Varying a minibinder against a pyridoxamine 5'-phosphate oxidase family protein

A phenylalanine sits on a strand near the end of this target, a pyridoxamine 5'-phosphate oxidase family protein from Streptosporangiales. It belongs to a broad site of strands and loops, where greasy side chains mingle with charged ones.

The target sequence: MSPQSPASPVSRELSRDEGLRFLGNVSFGRIVFISRAMPALRLVSHAMDDDALLVGLPYDSAIASLLSQVTRVVYEADLMDAATRLGWSVVLTGRAGLVEDPRELMRARRSLRPLPGERIDVVMRIRPELVTGFDIRAAGAPG

The starting binder, 64 residues long: MKKIEEIIKEIVSDEELDEFLIKFIHEYRAKTPGEPGWWDEAYKEFQKEWRKFVEKKIKEKLKK

Backbone model:
């Protein structure tokens, strides 16, 4: 005799626009890229500016220079409840470039929420090309 | 003397490296739902798969 099971969580794939909206609900994530043929990963603060992603980075002349030359980067952010395993995750791939316009930099600095002890020396803009993600919710609780 | 990075770039194009990164991360995350602190393990696994990918490209080059 099987016990009654609670409804299983439901996983839904996110559209591009849904993924971008979810990214706007958090303020940090992980950027991954290839630098001089080797993988690199940084935990960074971000903000959405329309459909582009702004990322704050500490100054490291080698990293900042290499990132401005990298054609594509991968970015991930999520909001997952560890106990229930419910929540969402978004992975974004896009082309990255340094933000040089002073007005754009000023807006970015106001939007970015630095992590404790983080310095935001430069800002990169990432224009999304591929966005994937999922949203795990309790069954019978549609958004 | 060549650095390891320069040797890899002679065998694998930047586009191939980017495509490997993109495919790995998007697929890995999709396979690990509900893992709030998953990145440390993902990065270790990425580095292992990166090495295998490069080794495969080298073997393919030597067969030609």
């Amino acid at each position: 005799m099987s016990p009654q099971s609670p409804a299983s969580p439901v996983s839904r794939e996110l559209s591009r626009d849904e993924g971008l909206r979810f990214l706007g609900n958090v303020s940090f994530g992980r950027i991954v890229f290839i630098s001089r043929a080797m993988p690199a990963l940084r935990l960074v603060s971000h903000a959405m500016d329309d459909d582009a992603l702004l990322v704050g980075l500490p100054y490291d002349s080698a990293i900042a220079s290499l990132l401005s030359q990298v054609t594509r980067v991968v970015y991930e952010a999520d909001l997952m409840d560890a106990a229930t395993r419910l929540g969402w995750s978004v992975v974004l791939t896009g082309r990255a470039g340094l933000v040089e316009d002073p007005r754009e930099l000023m807006r970015a600095r106001r939007s970015l929420r630095p992590l404790p002890g983080e310095r935001i020396d430069v800002v990169m803009r990432i224009r999304p090309e591929l966005v994937t993600g999922f949203d795990i919710r309790a069954a019978g609780a549609p958004g | 003397m060549k650095k390891i990075e320069e040797i890899i770039k002679e065998i694998v194009s930047d586009e191939e490296l980017d495509e490997f990164l993109i495919k790995f991360i998007h697929e890995y995350r999709a396979k690990t739902p509900g893992e709030p602190g998953w990145w440390d393990e993902a990065y270790k696994e990425f580095q292992k798969e990166w090495r295998k990918f490069v080794e495969k490209k080298i073997k393919e080059k030597l067969k030609k």

That phenylalanine is the target's F134. The binder laid its second helix across the neighboring strands, with its first and third helices alongside. Every structure and binding verdict here comes from computation, with nothing measured. Swaps always refer to the binder, and each variant was made from the working design, the best so far, and compared with it.

The first variant was L17M+W39K+W50Y. Binder L17 and W50 lay against target I34 and A37, with W50 also on P39, while W39 covered target R30, V32 and L41. Predicted binding went down, and no reliable pose emerged. A lysine beside the positive R30 may have been unwelcome, though the swaps could not be separated.

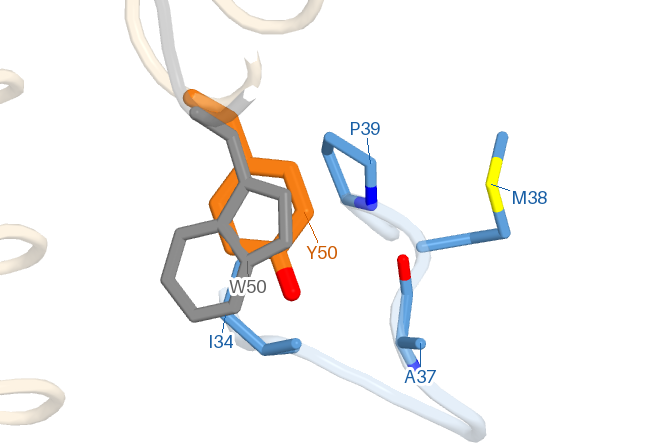
W50Y beside target I34, A37 and P39, with the old side chain gray, the new one orange and target residues blue. Here and below, any dashes link polar atoms that lie close in one sampled model; the description keeps to bonds found in a majority of the models.

In P36L+Y43W, the loop proline had touched target A82, and the tyrosine had rested on target P39 and L41, hydrogen bonding to the P39 backbone. With these applied, binding was expected to rise, so both were kept. The leucine still met A82. The tryptophan gave up the hydrogen bond but added target V32 and A40, suggesting that this patch rewarded broad nonpolar cover.

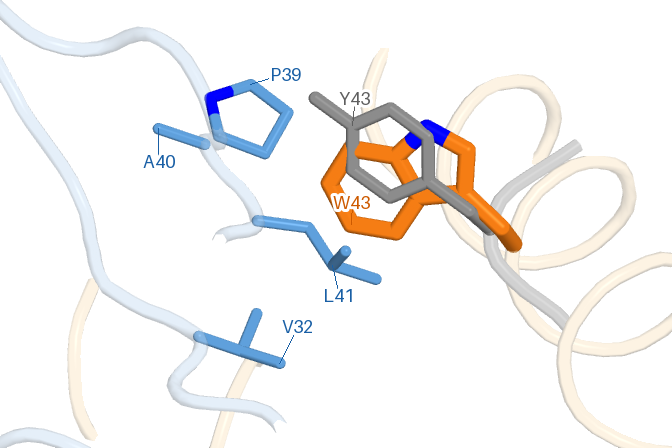
Y43W with target V32, P39, A40 and L41.

R29L+F46Q replaced a phenylalanine on target P39 and an arginine that paired with target E76 and D78, hydrogen bonded to S89 and leaned on V91 and F134. On this prediction, binding became much weaker, with no trustworthy pose. Leucine cannot make the arginine's polar bonds and glutamine is less greasy than phenylalanine, so either could have hurt.

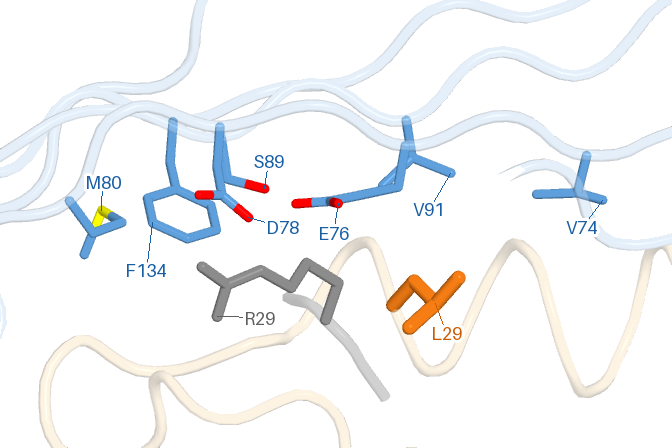
R29L near target E76, D78, S89 and F134.

D18W removed an aspartate hydrogen bonded to target T71 and the backbone of R72. It made modelled binding far weaker. The tryptophan pressed against target I34, R72, V73 and V74, but those bonds vanished and nearby binder residues lost contacts. Extra bulk was apparently a poor trade for a polar anchor.

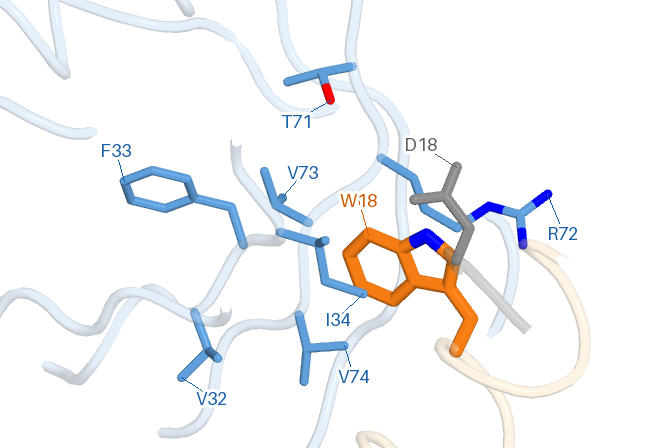
D18W among target I34, T71, R72 and V74.

L17M, alone this time, changed the leucine on target I34 and A37. The binder was then predicted to grip more tightly, and the swap stayed. Methionine touched the same residues, so the contacts offered little explanation, though its flexible chain may have fitted better.

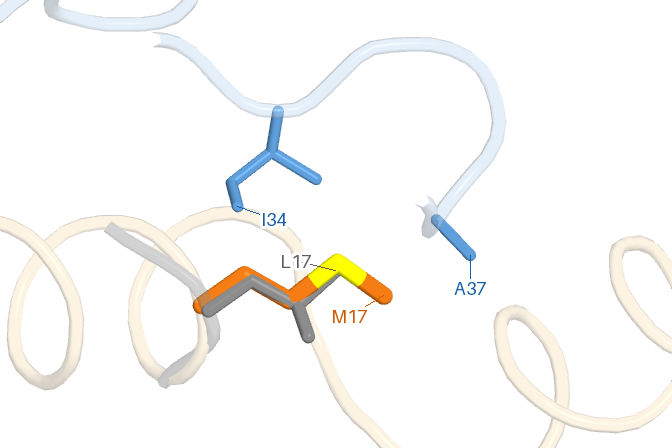
L17M against target I34 and A37.

Next came E5I+I8Q+R29E+L36A. Binder E5 and I8 touched target R36 and A37, R29 paired with target E76, and L36 met target A82 and R85. The predicted effect was much weaker binding, and the pose became uncertain. Glutamate facing E76 would invite repulsion, one plausible cause among several.

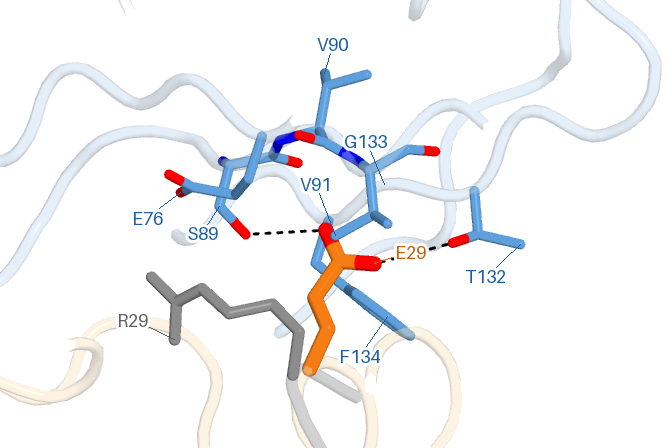
R29E near target E76, S89 and F134.

D18S+L21N+R29Y+G34K altered the aspartate on target R72, a leucine on target V32, F33 and V74, the arginine on target E76, and a glycine grazing target F134 and I136. The computed verdict was a steep drop, without a dependable pose. Disturbing both polar anchors together may have been too much.

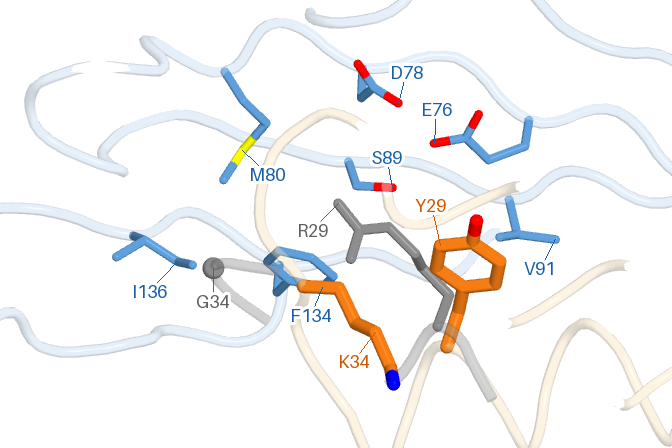
R29Y+G34K near target E76, M80, F134 and I136.

In K3L+I8T, the lysine had no steady partner and the isoleucine lay on target A37. With these in place, binding was predicted to fall. The leucine found no lasting contact either, and threonine still reached A37, perhaps covering it less well with its smaller, more polar side chain.

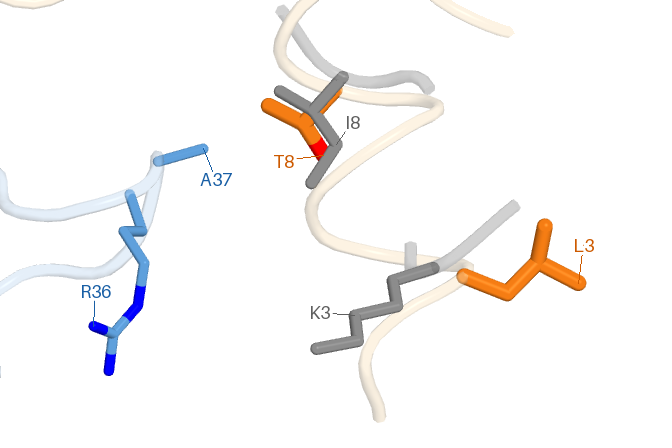
K3L+I8T, with target R36 and A37.

D14Q+R29H+W50Y changed an aspartate barely reaching target T71, the arginine on target E76 and S89, and the tryptophan on target I34, A37 and P39. Predicted binding came out stronger, and all three joined the working design. Glutamine hydrogen bonded to the I34 backbone, and tyrosine preserved the tryptophan's bond to the A37 backbone. Histidine kept the S89 bond and lay against target V90, V91 and F134. No swap could claim the gain alone, but the salt bridge to E76 was evidently dispensable here.

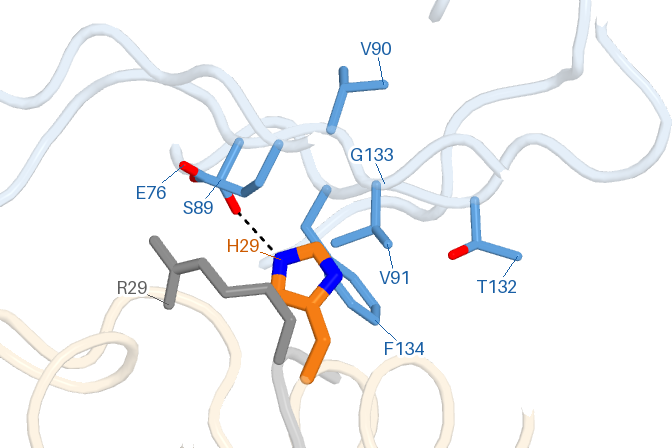
R29H with target E76, S89, V91 and F134.

In K9Y+D18E+A30K+L36Y, binder K9 and A30 had only brushed target A37 and F134, respectively. D18 bonded to the target's R72 backbone, and L36 touched target A82 and R85. The set made predicted binding stronger and was carried forward. Y9 covered target R36 and bonded to the A37 backbone, E18 added a salt bridge to R72, K30 lay along target T132 and F134, and Y36 reached target M80. Longer side chains probably closed gaps around the rim.

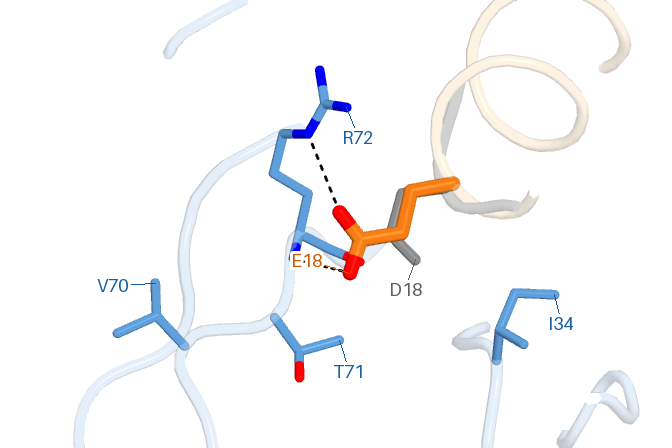
D18E beside target T71 and R72.

M17F+Y36A swapped the methionine on target I34 and A37 and the tyrosine on target M80, A82 and R85. Once they were made, the modelled grip loosened. Phenylalanine kept the same partners while alanine scarcely reached R85, making lost cover the more visible suspect.

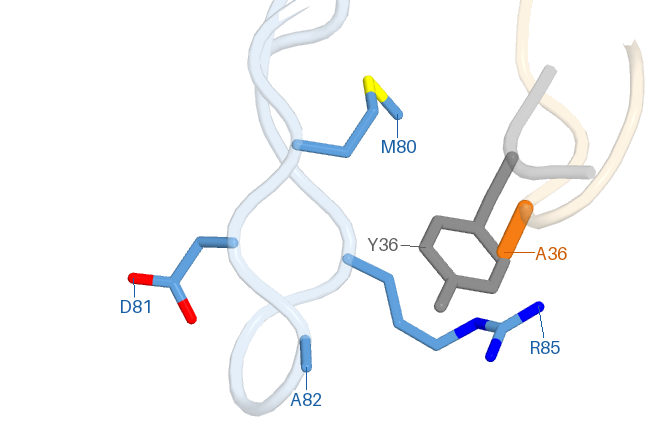
Y36A near target M80, A82 and R85.

E19V+L21A took out a salt bridge to target R72 and a leucine touching target V32, F33, I34 and V74. Predicted binding got neither stronger nor weaker, so the working design stood. Valine only skimmed R72 and alanine had no steady partner. The contacts did not explain this tolerance.

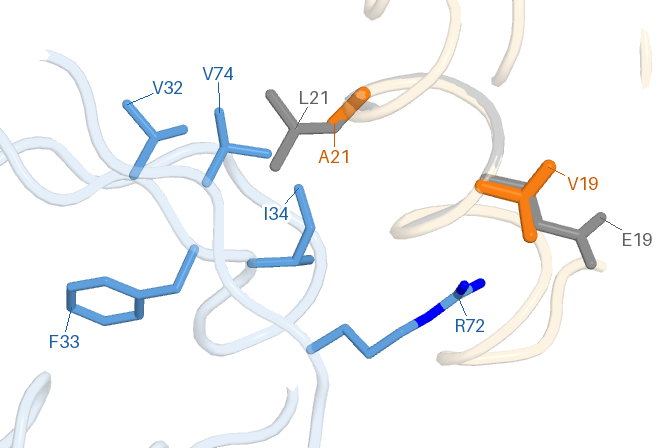
E19V+L21A near target V32, I34, R72 and V74.

Y9H+M17I+K30A+Y36L changed the binder's contacts with target R36 and A37 at position 9, I34 at 17, T132 and F134 at 30, and M80 and A82 at 36. Computed affinity fell sharply. Isoleucine kept its partners, but histidine lost the A37 backbone bond, alanine hardly met F134, and leucine missed A82. Several losses at the rim probably added up.

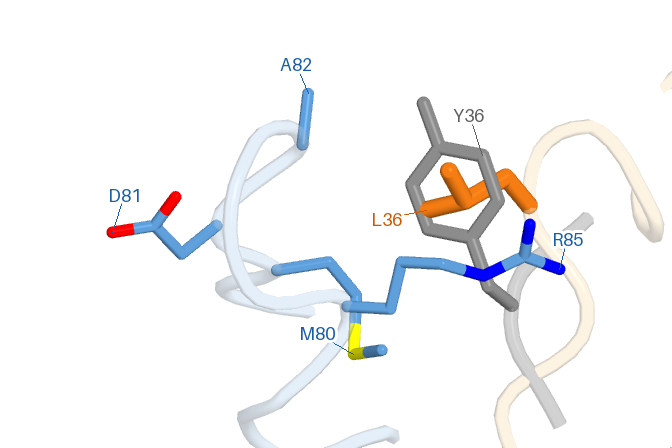
Y36L near target M80, A82 and R85.

I22Y enlarged a residue resting on target R72 and T93. Binding was expected to stay flat, and the swap was not kept. Tyrosine touched the same pair. Binder E18 gained hydrogen bonds to target T71 while the salt bridges to R72 disappeared, possibly an even trade.

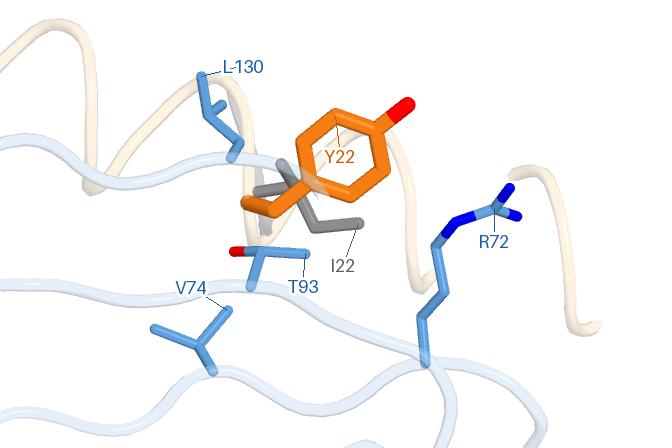
I22Y with target R72 and T93.

In Q14D+E15L+P33I+G34A, the glutamine had bonded to target I34 and the proline had met target S11 and F134. The glutamate and glycine made only glancing contacts. Binding was predicted to be far weaker. Aspartate lost the I34 bond, and isoleucine kept F134 but lost S11. Replacing proline and glycine may also have reshaped the binder's loop.

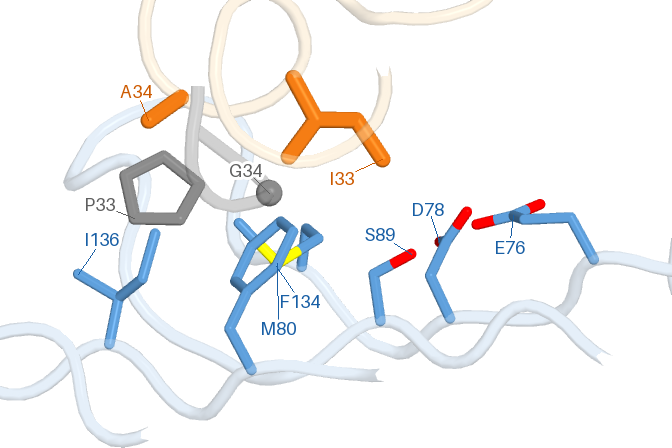
P33I+G34A near target M80, F134 and I136, with the old binder laid onto the new pose.

E18D+W39Y shortened the glutamate on target T71 and R72 and replaced the tryptophan on target R30, V32 and E76. Together they weakened predicted binding. Aspartate kept the R72 backbone bond but not the salt bridge, and tyrosine lost V32, so both may have lacked reach.

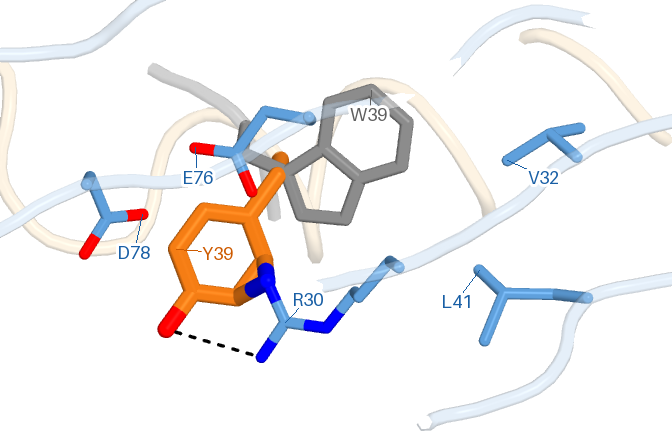
W39Y near target R30, V32 and E76.

E18M+E35R+Y50W changed that same glutamate, another barely touching target I136, and the tyrosine bonded to the target's A37 backbone. The binder was then expected to hold more loosely. Arginine remained peripheral, tryptophan lost the A37 bond, and methionine left R72 for target F33, I34 and V73. New greasy contacts apparently could not replace the polar ones.

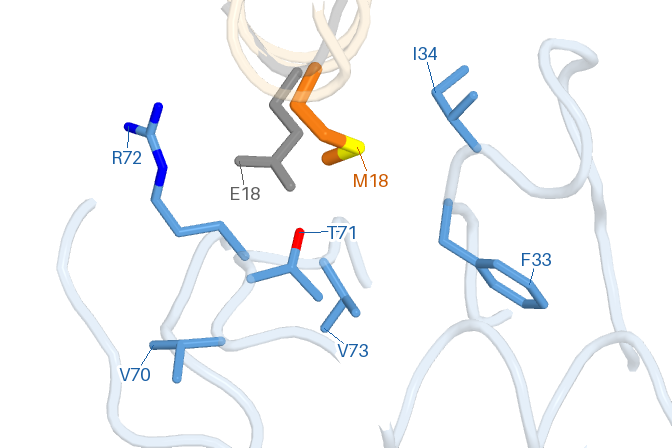
E18M among target F33, I34, R72 and V73.

In E5Q+Y36F+F46Y, the old residues touched target R36, the M80 patch and P39, respectively. The expected effect on binding was negligible, and the working design remained. Glutamine drifted to a light touch, while both rings kept their partners, suggesting that their hydroxyls mattered little.

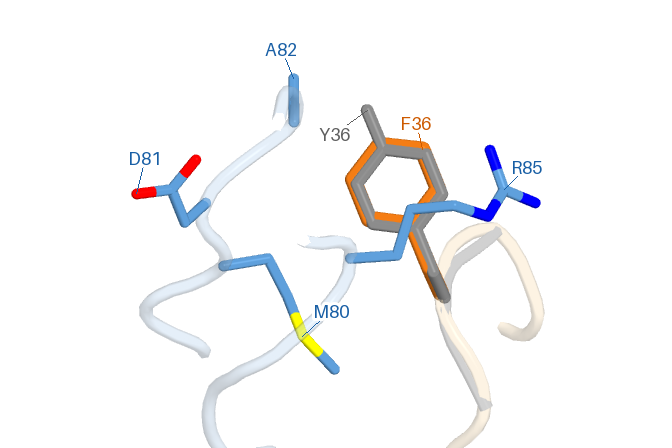
Y36F with target M80, A82 and R85.

I8W+E18L replaced the isoleucine on target A37 and the glutamate on target T71 and R72. The computed verdict was lower affinity. Tryptophan added target M38, but binder Y9 lost its backbone bond to A37, and leucine touched only target I34. Abandoning R72 again looked costly, though the tryptophan may have shared the blame.

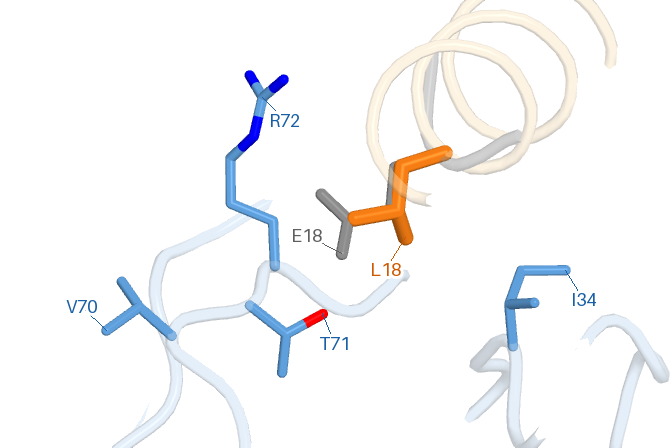
E18L near target I34, T71 and R72.

The best design overall was the one formed by K9Y+D18E+A30K+L36Y, with a confidently modelled interface and much stronger predicted binding than the start.

Its sequence: MKKIEEIIYEIVSQEEMEEFLIKFIHEYHKKTPGEYGWWDEAWKEFQKEYRKFVEKKIKEKLKK

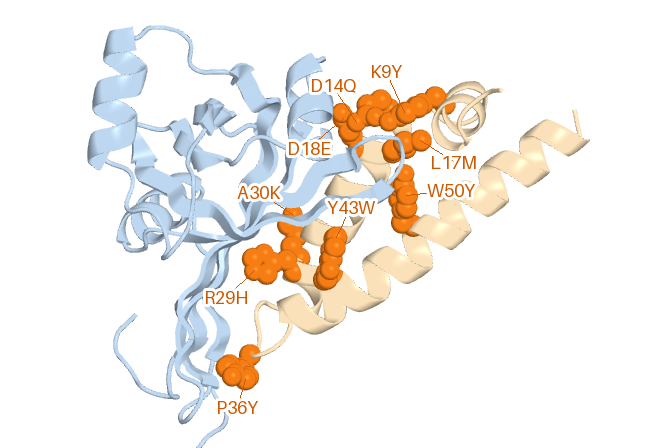
The final complex, target pale blue and binder pale orange, with side chains that differ from the start as orange spheres.

The predictions favored polar anchors set among broad nonpolar contacts. Binder position 18 did best with glutamate, engaging both the backbone and the charge of target R72. Histidine suited position 29, bonding to target S89 and T132 beside F134, with H26 bonded nearby to target T93 and T132. Binder Y9, Q14 and Y50 supplied hydrogen bonds to the target backbone at I34 and A37.

For packing, the models favored methionine at binder position 17 on target I34 and A37, tryptophans at 39 and 43 around target V32, and an aromatic ring at 36 over target M80, A82 and R85. Binder positions 19, 21 and 22 tolerated the swaps E19V+L21A and I22Y. Most of these preferences came from combined swaps and remain inferences. The predictions argued against greasy residues at 18, leucine, glutamate or tyrosine at 29, shrinking the rim contacts, and disturbing the binder's P33 and G34 loop.